User: The target is a bacterial phospholipid/glycerol acyltransferase domain-containing protein: MDVLFFRKINMKKIIGKYLLKLLGWKLKIHGDPKVLDRCILVVAPHTHNDEYLLGNFAFWQLGKPLKIIIKDAHTKAWYGGIVKALGGIGIDRSQRNDLVNFVANEFKKEDFALVITPEGTRSFVEKWRKGFYHMAMTAKVPIVLAAGDFKTKTIYLGYHLPYEKYSTMSYEEILDDFRNYFIAHEIHPKVKENWNPNFQ

The starting binder is a nanobody: EVQLVESGGGLVQPGGSLRLSCTASGMDSKLNVMGWYRQAPGNQRELAATINREGRTLYADSVKGRFTISRDKNTVYLQMNSLKPEDTAVYYCHLTLVREYTPQYYYWGQGTQVTVSS

Folding the sequences together gives this model.
């Protein structure tokens, strides 16, 4: 690994740290941050696009790869370079039809945190999508929560269920664990009316 | 050792009221959630209500407006009004000790029967 490669990594960490500091945001990392190297990263509440940008800045500061699955039209557009720089993985229609296996195969190739927003939208929903659970079960990676508290401007990272734990839990037990986390920490989303703390 | 002591429960007519209480002892965590889950025969255990240390509550949709959870330090109360036969279940006091890192610790009471029958 040459000196220019080390300098590019250090520049991203410095830029991420500076951007978060400039925006007044703090990171609070629970436990050993190594879990963030290879995981399904469940981002909730998801009520605004700011959460994705803040997440990227946080992972730049940590020096860890963060990726998100998006439609390949966005990676092929005139702004596609920015999307890829923010970790966008473009997928086509056939890949969307077998997304669980696609994700599992990507984890065989390299380590990263995959952003999943199980709400599926930034609007109020009653039910979360199960995709994160099936992806994690198939890839056998930890499920890690990432939450932004917009009242305190704090990004919480690292609370997780390892495969050995969640593989013995029902889906409802996993959701209940997460609901208890959110109520205990009093997470305040950017758009309060779009968050359902009693998600199913 | 964490212990949950439940009280309340019993038999009431539809439209009646009951008040459950639960006291937790042996806790040393500042971040916790207390509340009740319920389990009717043949069903899975489901949330009824929870409350954190600061008084923030969460209710199941089926009990909203009829149940009120409240808390005084390590004691939690569930006021159950306008009871329906569908509320018939064993009610379990629940404590989650929330950790900044994994895992969270879960504790359950022995359960108290609530029966709503004419």
């Amino acid at each position: 690994m040459d000196v220019l490669f080390f300098r590019k990594i250090n520049m991203k960490k410095i830029i991420g740290k500076y951007l978060l500091k400039l925006l007044g945001w703090k990171l609070k990392i629970h436990g050993d941050p190594k879990v963030l190297d290879r995981c399904i990263l469940v981002v909730a509440p998801h009520t605004h696009n700011d959460e994705y940008l803040l997440g990227n800045f946080a992972f730049w500061q940590l020096g860890k790869p963060l990726k998100i699955i998006i439609k390949d039209a966005h990676t092929k557009a005139w702004y596609g370079g920015i999307v890829k720089a923010l970790g966008g993985i473009g997928i086509d229609r056939s890949q969307r039809n077998d997304l669980v296996n696609f994700v599992a195969n990507e984890f065989k190739k390299e380590d990263f945190a995959l952003v999943i927003t199980p709400e599926g939208t930034r609007s109020f929903v009653e039910k979360w999508r199960k995709g994160f659970y099936h992806m994690a079960m198939t890839a056998k990676v930890p499920i890690v929560l990432a939450a932004g508290d917009f009242k305190t401007k704090t990004i919480y990272l690292g609370y997780h269920l390892p495969y050995e734990k969640y593989s013995t839990m029902s889906y409802e037990e996993i959701l209940d664990d997460f609901r208890n986390y959110f109520i205990a920490h009093e997470i305040h989303p950017k758009v309060k009316e779009n968050w359902n703390p009693n998600f199913q | 050792e964490v212990q949950l002591v439940e009280s309340g429960g019993g038999l009431v007519q539809p439209g009646g009221s009951l008040r459950l209480s639960c006291t937790a002892s042996g806790m040393d965590s500042k971040l916790n959630v207390m509340g009740w889950y319920r389990q009717a025969p043949g069903n899975q255990r489901e949330l009824a209500a929870t409350i954190n240390r600061e008084g923030r509550t969460l209710y199941a949709d089926s009990v909203k407006g009829r149940f009120t959870i409240s808390r005084d330090k390590n004691t939690v109360y569930l006021q159950m009004n306008s009871l329906k036969p569908e509320d018939t279940a064993v009610y379990y006091c629940h404590l989650t000790l929330v950790r900044e890192y994994t895992p969270q610790y879960y504790y359950w009471g022995q359960g108290t029967q609530v029966t709503v029958s004419s």

Where do they meet?

Reply: The nanobody covers the target's helical stretch from Asp176 to His185, a strand around Tyr159, and loops bearing His30, Glu186 and Asn198. Numbering runs sequentially along each chain, without an antibody scheme. Every structure and binding outcome here comes from computation, not measurement. Each mutant is compared with its parent, the best design so far.

User: What does T96F do in CDR3?

Reply: Predicted affinity is much lower. The binder's Thr96 packs against the target's Asn180 and hydrogen-bonds to it. Phenylalanine is bulkier and lacks the hydroxyl, which may matter in this parent, but the mutant has no reliable pose to show why.

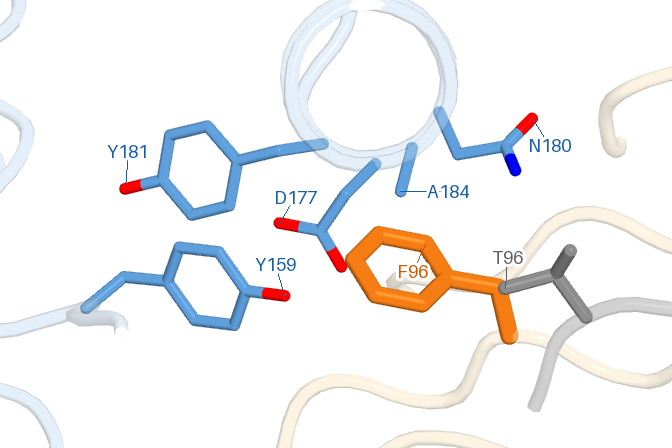
T96F beside target Asp177, Asn180 and Tyr181, with the old side chain gray, the new one orange and target residues blue. Dashes in these pictures mark polar contacts in a single prediction; the text counts only contacts that most of the models share.

User: What about Q104S with Y106N, also in CDR3?

Reply: The pair is predicted to impair binding. In the parent, Gln104 hydrogen-bonds to target Tyr159 and Asp177, and Tyr106 also bonds to Asp177. Shorter side chains might not reach that aspartate, though the mutant's placement is uncertain.

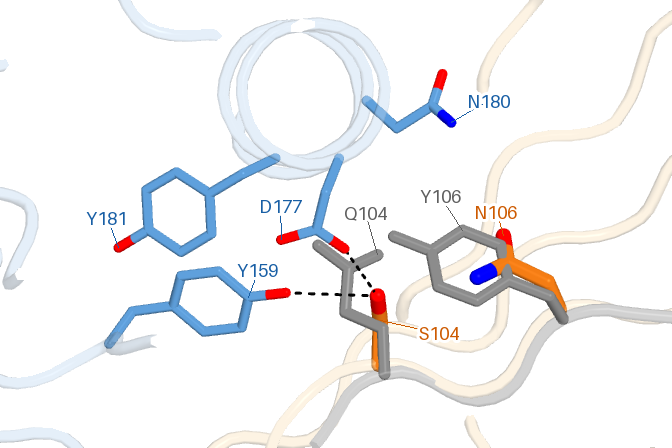
Q104S and Y106N with target Tyr159, Asp177 and Asn180.

User: And Y106N alone?

Reply: Predicted affinity is about the same. Asn106 makes no steady target contact, and binder Thr96 stops packing on target Asn180. Tyrosine's bond to Asp177 thus looks dispensable, so the previous loss probably involves Q104S, alone or in combination.

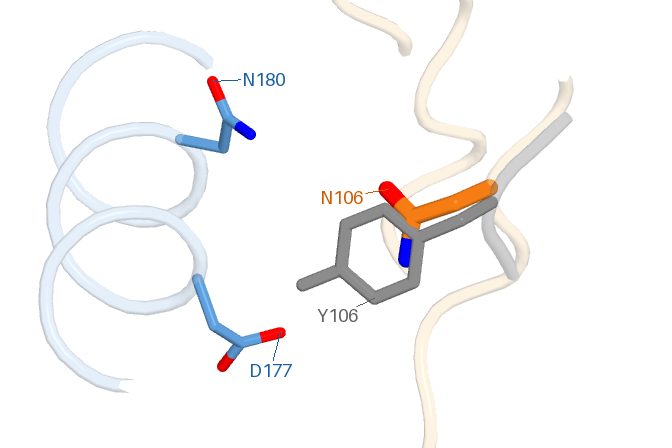
Y106N with target Asp177 and Asn180.

User: How does Y101L with Y106D fare?

Reply: It is predicted to bind far worse, and no dependable pose emerges. The substitutions remove the CDR3 ring lying against target His30 and Gly31 and put an acid where Tyr106 meets target Asp177. Charge repulsion is plausible, but neither change is isolated.

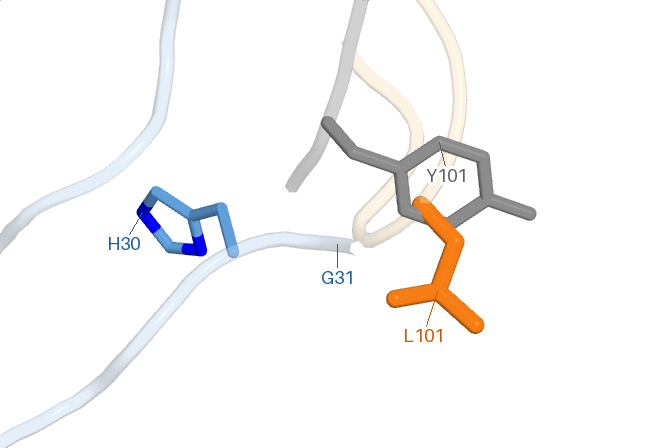
Y101L near target His30 and Gly31, with the mutant laid onto the parent's pose.

User: What if L58P in CDR2 accompanies Y106F?

Reply: Predicted binding is essentially unchanged, although the nanobody docks differently. Pro58 gives up leucine's packing on target Pro197 and Asn198. Phe106 leaves Asp177 to pack on target Lys28, Ile29, His30 and Tyr156, with backbone bonds to Ile29 and Gly31. That says little about either residue in the original pose, and the parent stays.

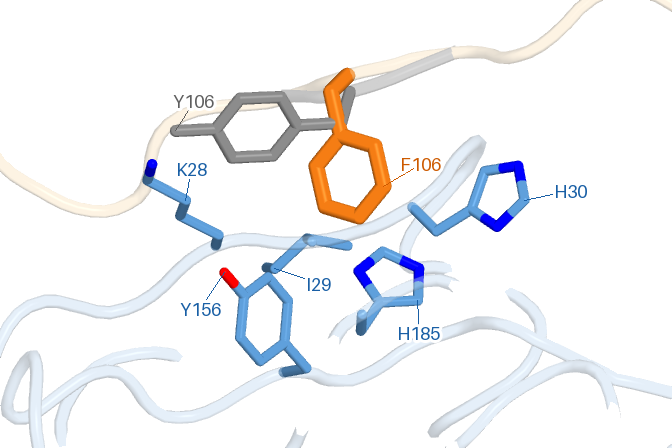
Y106F among target Lys28, Ile29, His30 and Tyr156, with the parent laid onto the new pose.

User: How about L58I with T96N?

Reply: Together they are predicted to diminish binding sharply. Isoleucine moves the branch point of the side chain against target Pro197 and Asn198, while asparagine reshapes the polar partner of target Asn180. Without a trustworthy pose, the loss cannot be traced to either.

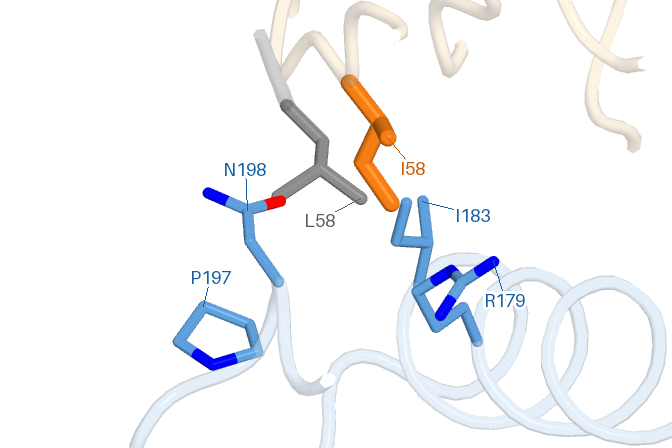
L58I with target Ile183, Pro197 and Asn198.

User: What happens with T102S in CDR3?

Reply: Predicted affinity is higher, making this mutant the parent. Thr102 only grazes target Tyr159 and His160, and Ser102 grazes these plus Pro162. The contacts hardly explain the gain, though losing a methyl group may let the loop settle more easily.

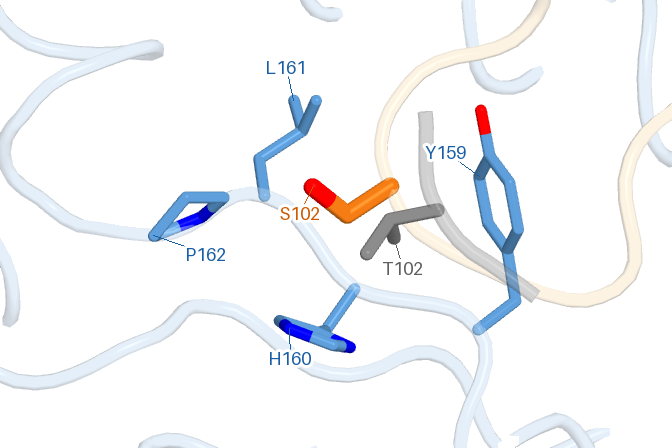
T102S with target Tyr159, His160 and Pro162.

User: And N52L in CDR2?

Reply: This mutant is predicted to bind much worse and cannot be placed with confidence. The binder's Asn52 packs on target Ile183 and hydrogen-bonds to its backbone and to Glu186. Leucine is similar in size but cannot make those bonds, suggesting that the amide matters.

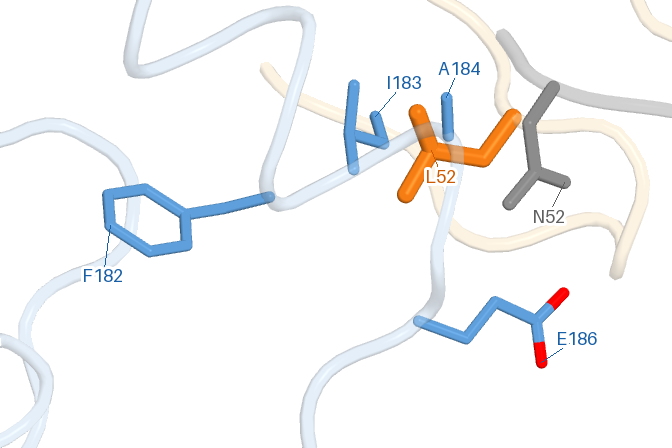
N52L near target Ile183 and Glu186, with the mutant laid onto the parent's pose.

User: What do R56K and T57A do in the same loop?

Reply: They leave predicted affinity about level, so neither is kept. Lys56 only brushes target Ile183 and Glu186, where arginine packs, and Ala57 loses threonine's faint touch on Ile183. Meanwhile, binder Glu100 gains a bond to the target's Gly31 backbone and Tyr101 packs on His160, perhaps compensating.

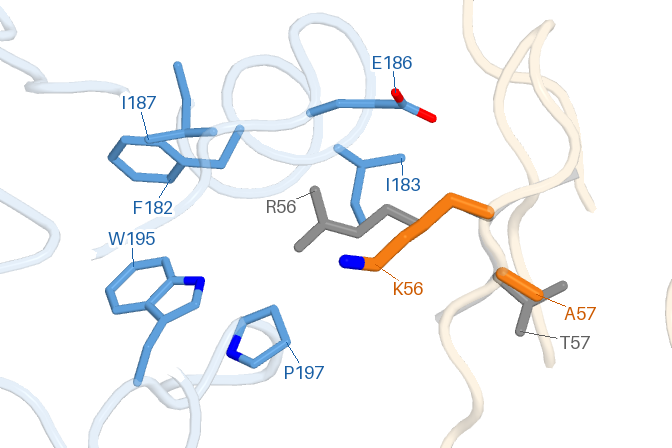
R56K and T57A with target Ile183, Glu186 and Pro197.

User: What about Y101E?

Reply: It is predicted to boost binding greatly and is carried forward. Tyrosine's packing on target His30 and Gly31 gives way to a backbone hydrogen bond with His30. Binder Arg99 gains one too, Ser102 bonds to target His160, and Gln104 packs on Tyr181. The benefit seems to come from CDR3 reseating, as no salt bridge to the new glutamate appears.

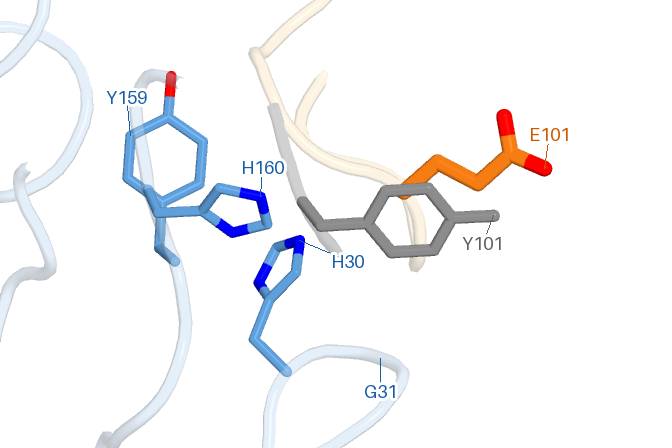
Y101E with target His30, Gly31 and His160.

User: How does N52T compare?

Reply: Predicted affinity is far lower. Thr52 still packs on target Ile183 but loses the hydrogen bonds to its backbone and to Glu186. The bond from framework Tyr37 to target Asp176 also disappears, while binder Val98 shifts from target His185 to Ala184. Threonine is polar but probably too short to replace the amide.

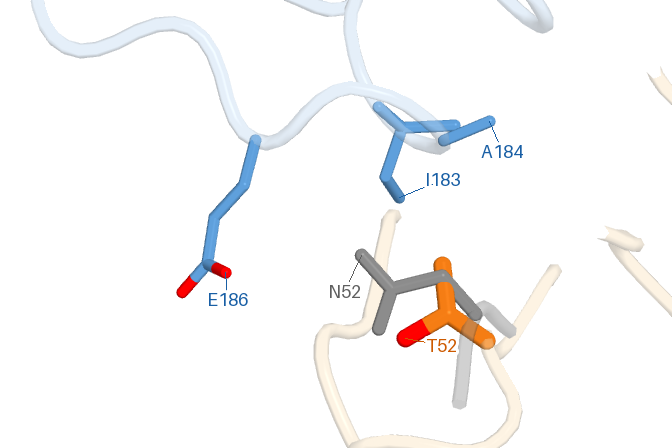
N52T with target Ile183, Ala184 and Glu186.

User: What if R56L is combined with Q104S?

Reply: The combination is predicted to improve binding and becomes the parent. Arg56 packs on target Glu186 and bonds to His188, whereas Leu56 packs on Glu186 and Ile183, a natural hydrophobic partner. Ser104 gives up glutamine's contacts with Asp177 and Tyr181, but keeps the backbone bond to Tyr159 and adds another hydrogen bond there. Binder Val98 now packs on Tyr181. Neither substitution earns sole credit, and since Q104S also appears in an earlier losing pair, its effect may depend on context.

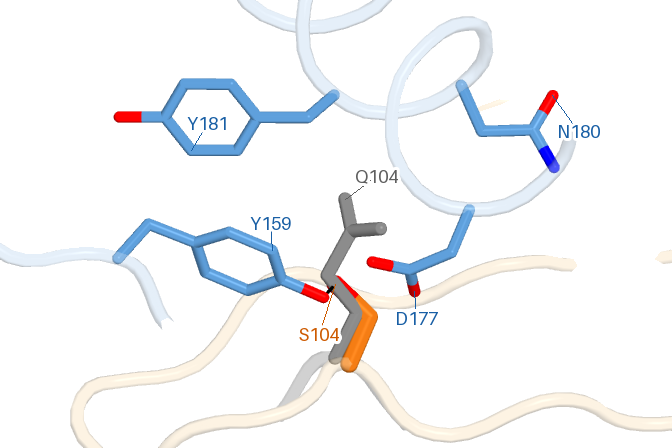
Q104S with target Tyr159, Asp177 and Tyr181.

User: And L56G with S102F?

Reply: Binding is predicted to be much worse. Gly56 has no side chain to cover target Ile183 and Glu186. Phe102 only skims Tyr159 and His160, losing serine's packing and its hydrogen bonds to His160. Binder Arg99 and Glu100 also lose their backbone bonds to target His30. The ring may displace CDR3, but either substitution could be costly.

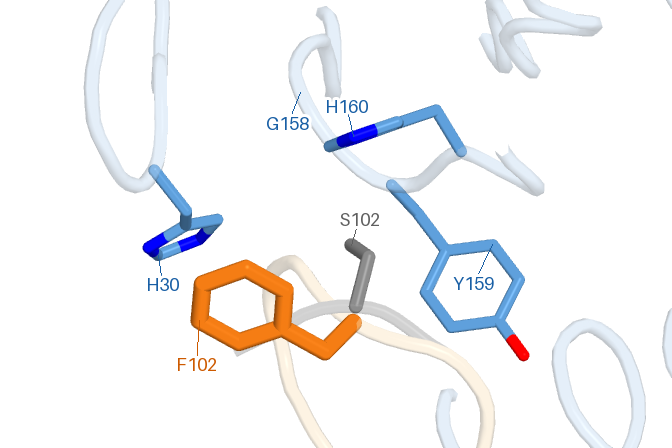
S102F with target His30, Tyr159 and His160.

User: What does S104W do?

Reply: It is predicted to impair binding severely. Ser104 packs against target Tyr159 and hydrogen-bonds to it. Tryptophan probably needs more room than either serine or glutamine takes here, although no reliable pose confirms a clash.

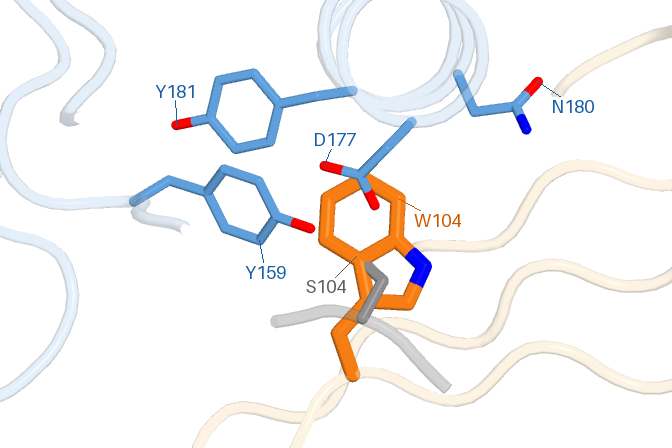
S104W near target Tyr159, Asp177 and Tyr181, with the mutant laid onto the parent's pose.

User: How about E54R in CDR2 together with T96F?

Reply: Predicted affinity barely moves, and the parent stays. Arg54 packs on target Glu186, which Glu54 hardly touches, and its charge is a better match. Thr96 only grazes target Asn180 in this parent, while Phe96 packs on Asp177, Asn180 and Tyr181. Given the earlier large loss with T96F, either the altered CDR3 accommodates the ring or E54R offsets its cost.

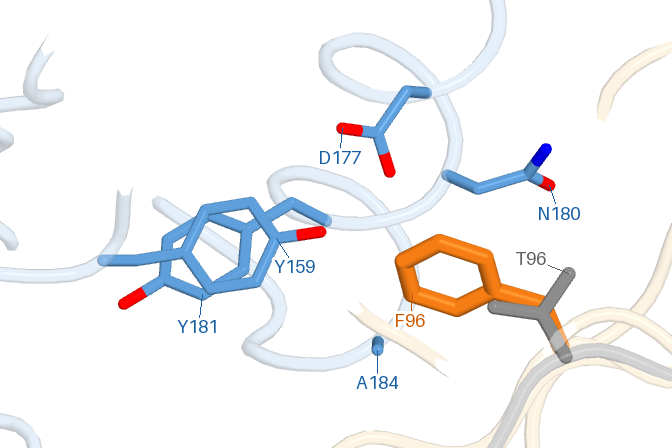
T96F with target Asp177, Asn180 and Tyr181.

User: What happens with R99I and P103Y in CDR3?

Reply: This mutant is predicted to bind far worse. Ile99 loses the backbone bond to target His30, as does binder Glu100, although Glu101 gains contact there. Pro103 packs on target Leu161 and Lys165, whereas Tyr103 merely brushes Tyr159 and His160. Proline's rigidity may help shape the loop, but the two effects cannot be separated.

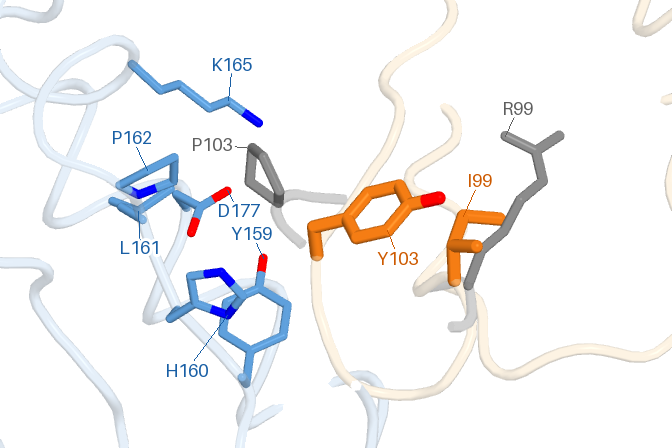
P103Y and R99I with target Tyr159, His160, Leu161 and Lys165.

User: And L31S in CDR1 with N52H?

Reply: Predicted affinity is much lower, with no convincing pose. Serine removes the hydrophobic side chain lying on target Ala184 and His185, and histidine replaces the amide bonded to the Ile183 backbone. The loss fits the other Asn52 substitutions, though L31S may contribute.

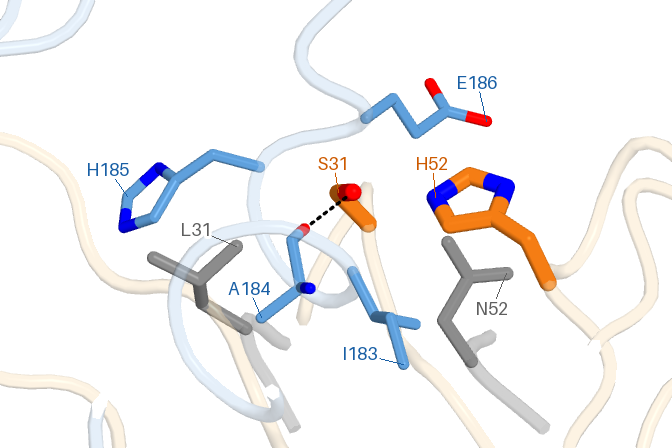
N52H and L31S with target Ile183, Ala184, His185 and Glu186.

User: Which design is best overall?

Reply: The one carrying R56L, Y101E, T102S and Q104S. It is predicted to bind far better than the starting nanobody, with a confidently modelled interface.

Its sequence is: EVQLVESGGGLVQPGGSLRLSCTASGMDSKLNVMGWYRQAPGNQRELAATINREGLTLYADSVKGRFTISRDKNTVYLQMNSLKPEDTAVYYCHLTLVREESPSYYYWGQGTQVTVSS

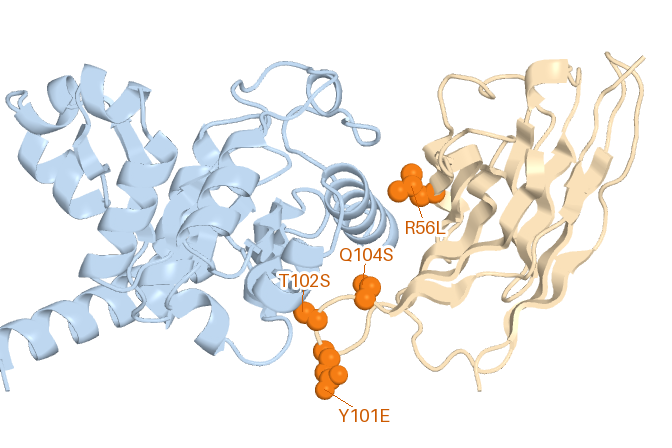
The final complex, with the target pale blue, the binder pale orange and side chains that differ from the start as orange spheres.

User: So what does this target want from a binder?

Reply: The predictions favor hydrophobic cover around the target's Ile183, Ala184 and His185, supplied by binder Leu31, Val33, Leu56 and Leu58, with Val98 on target Tyr181. Within that patch they favor asparagine at binder position 52, bonded to the Ile183 backbone. Every mutant replacing it has much lower predicted affinity.

In CDR3, they favor glutamate over tyrosine at 101 and small hydroxyl side chains at 102 and, in this context, 104, against target His160 and Tyr159. Pro103 rests on target Leu161 and Lys165, while the backbones of Arg99 and Glu100 hold target His30. Around the edge, binder Tyr37, Tyr59 and Tyr106 bond to target Asp176, Asn198 and Asp177 respectively, though Tyr106 appears replaceable in the starting design.

The predictions argue against replacing Asn52 or putting tryptophan at 104. From paired substitutions only, they also discourage aromatic rings at 102 and 103, stripping the hydrophobic side chains from 31 or 56, and placing an acid opposite target Asp177.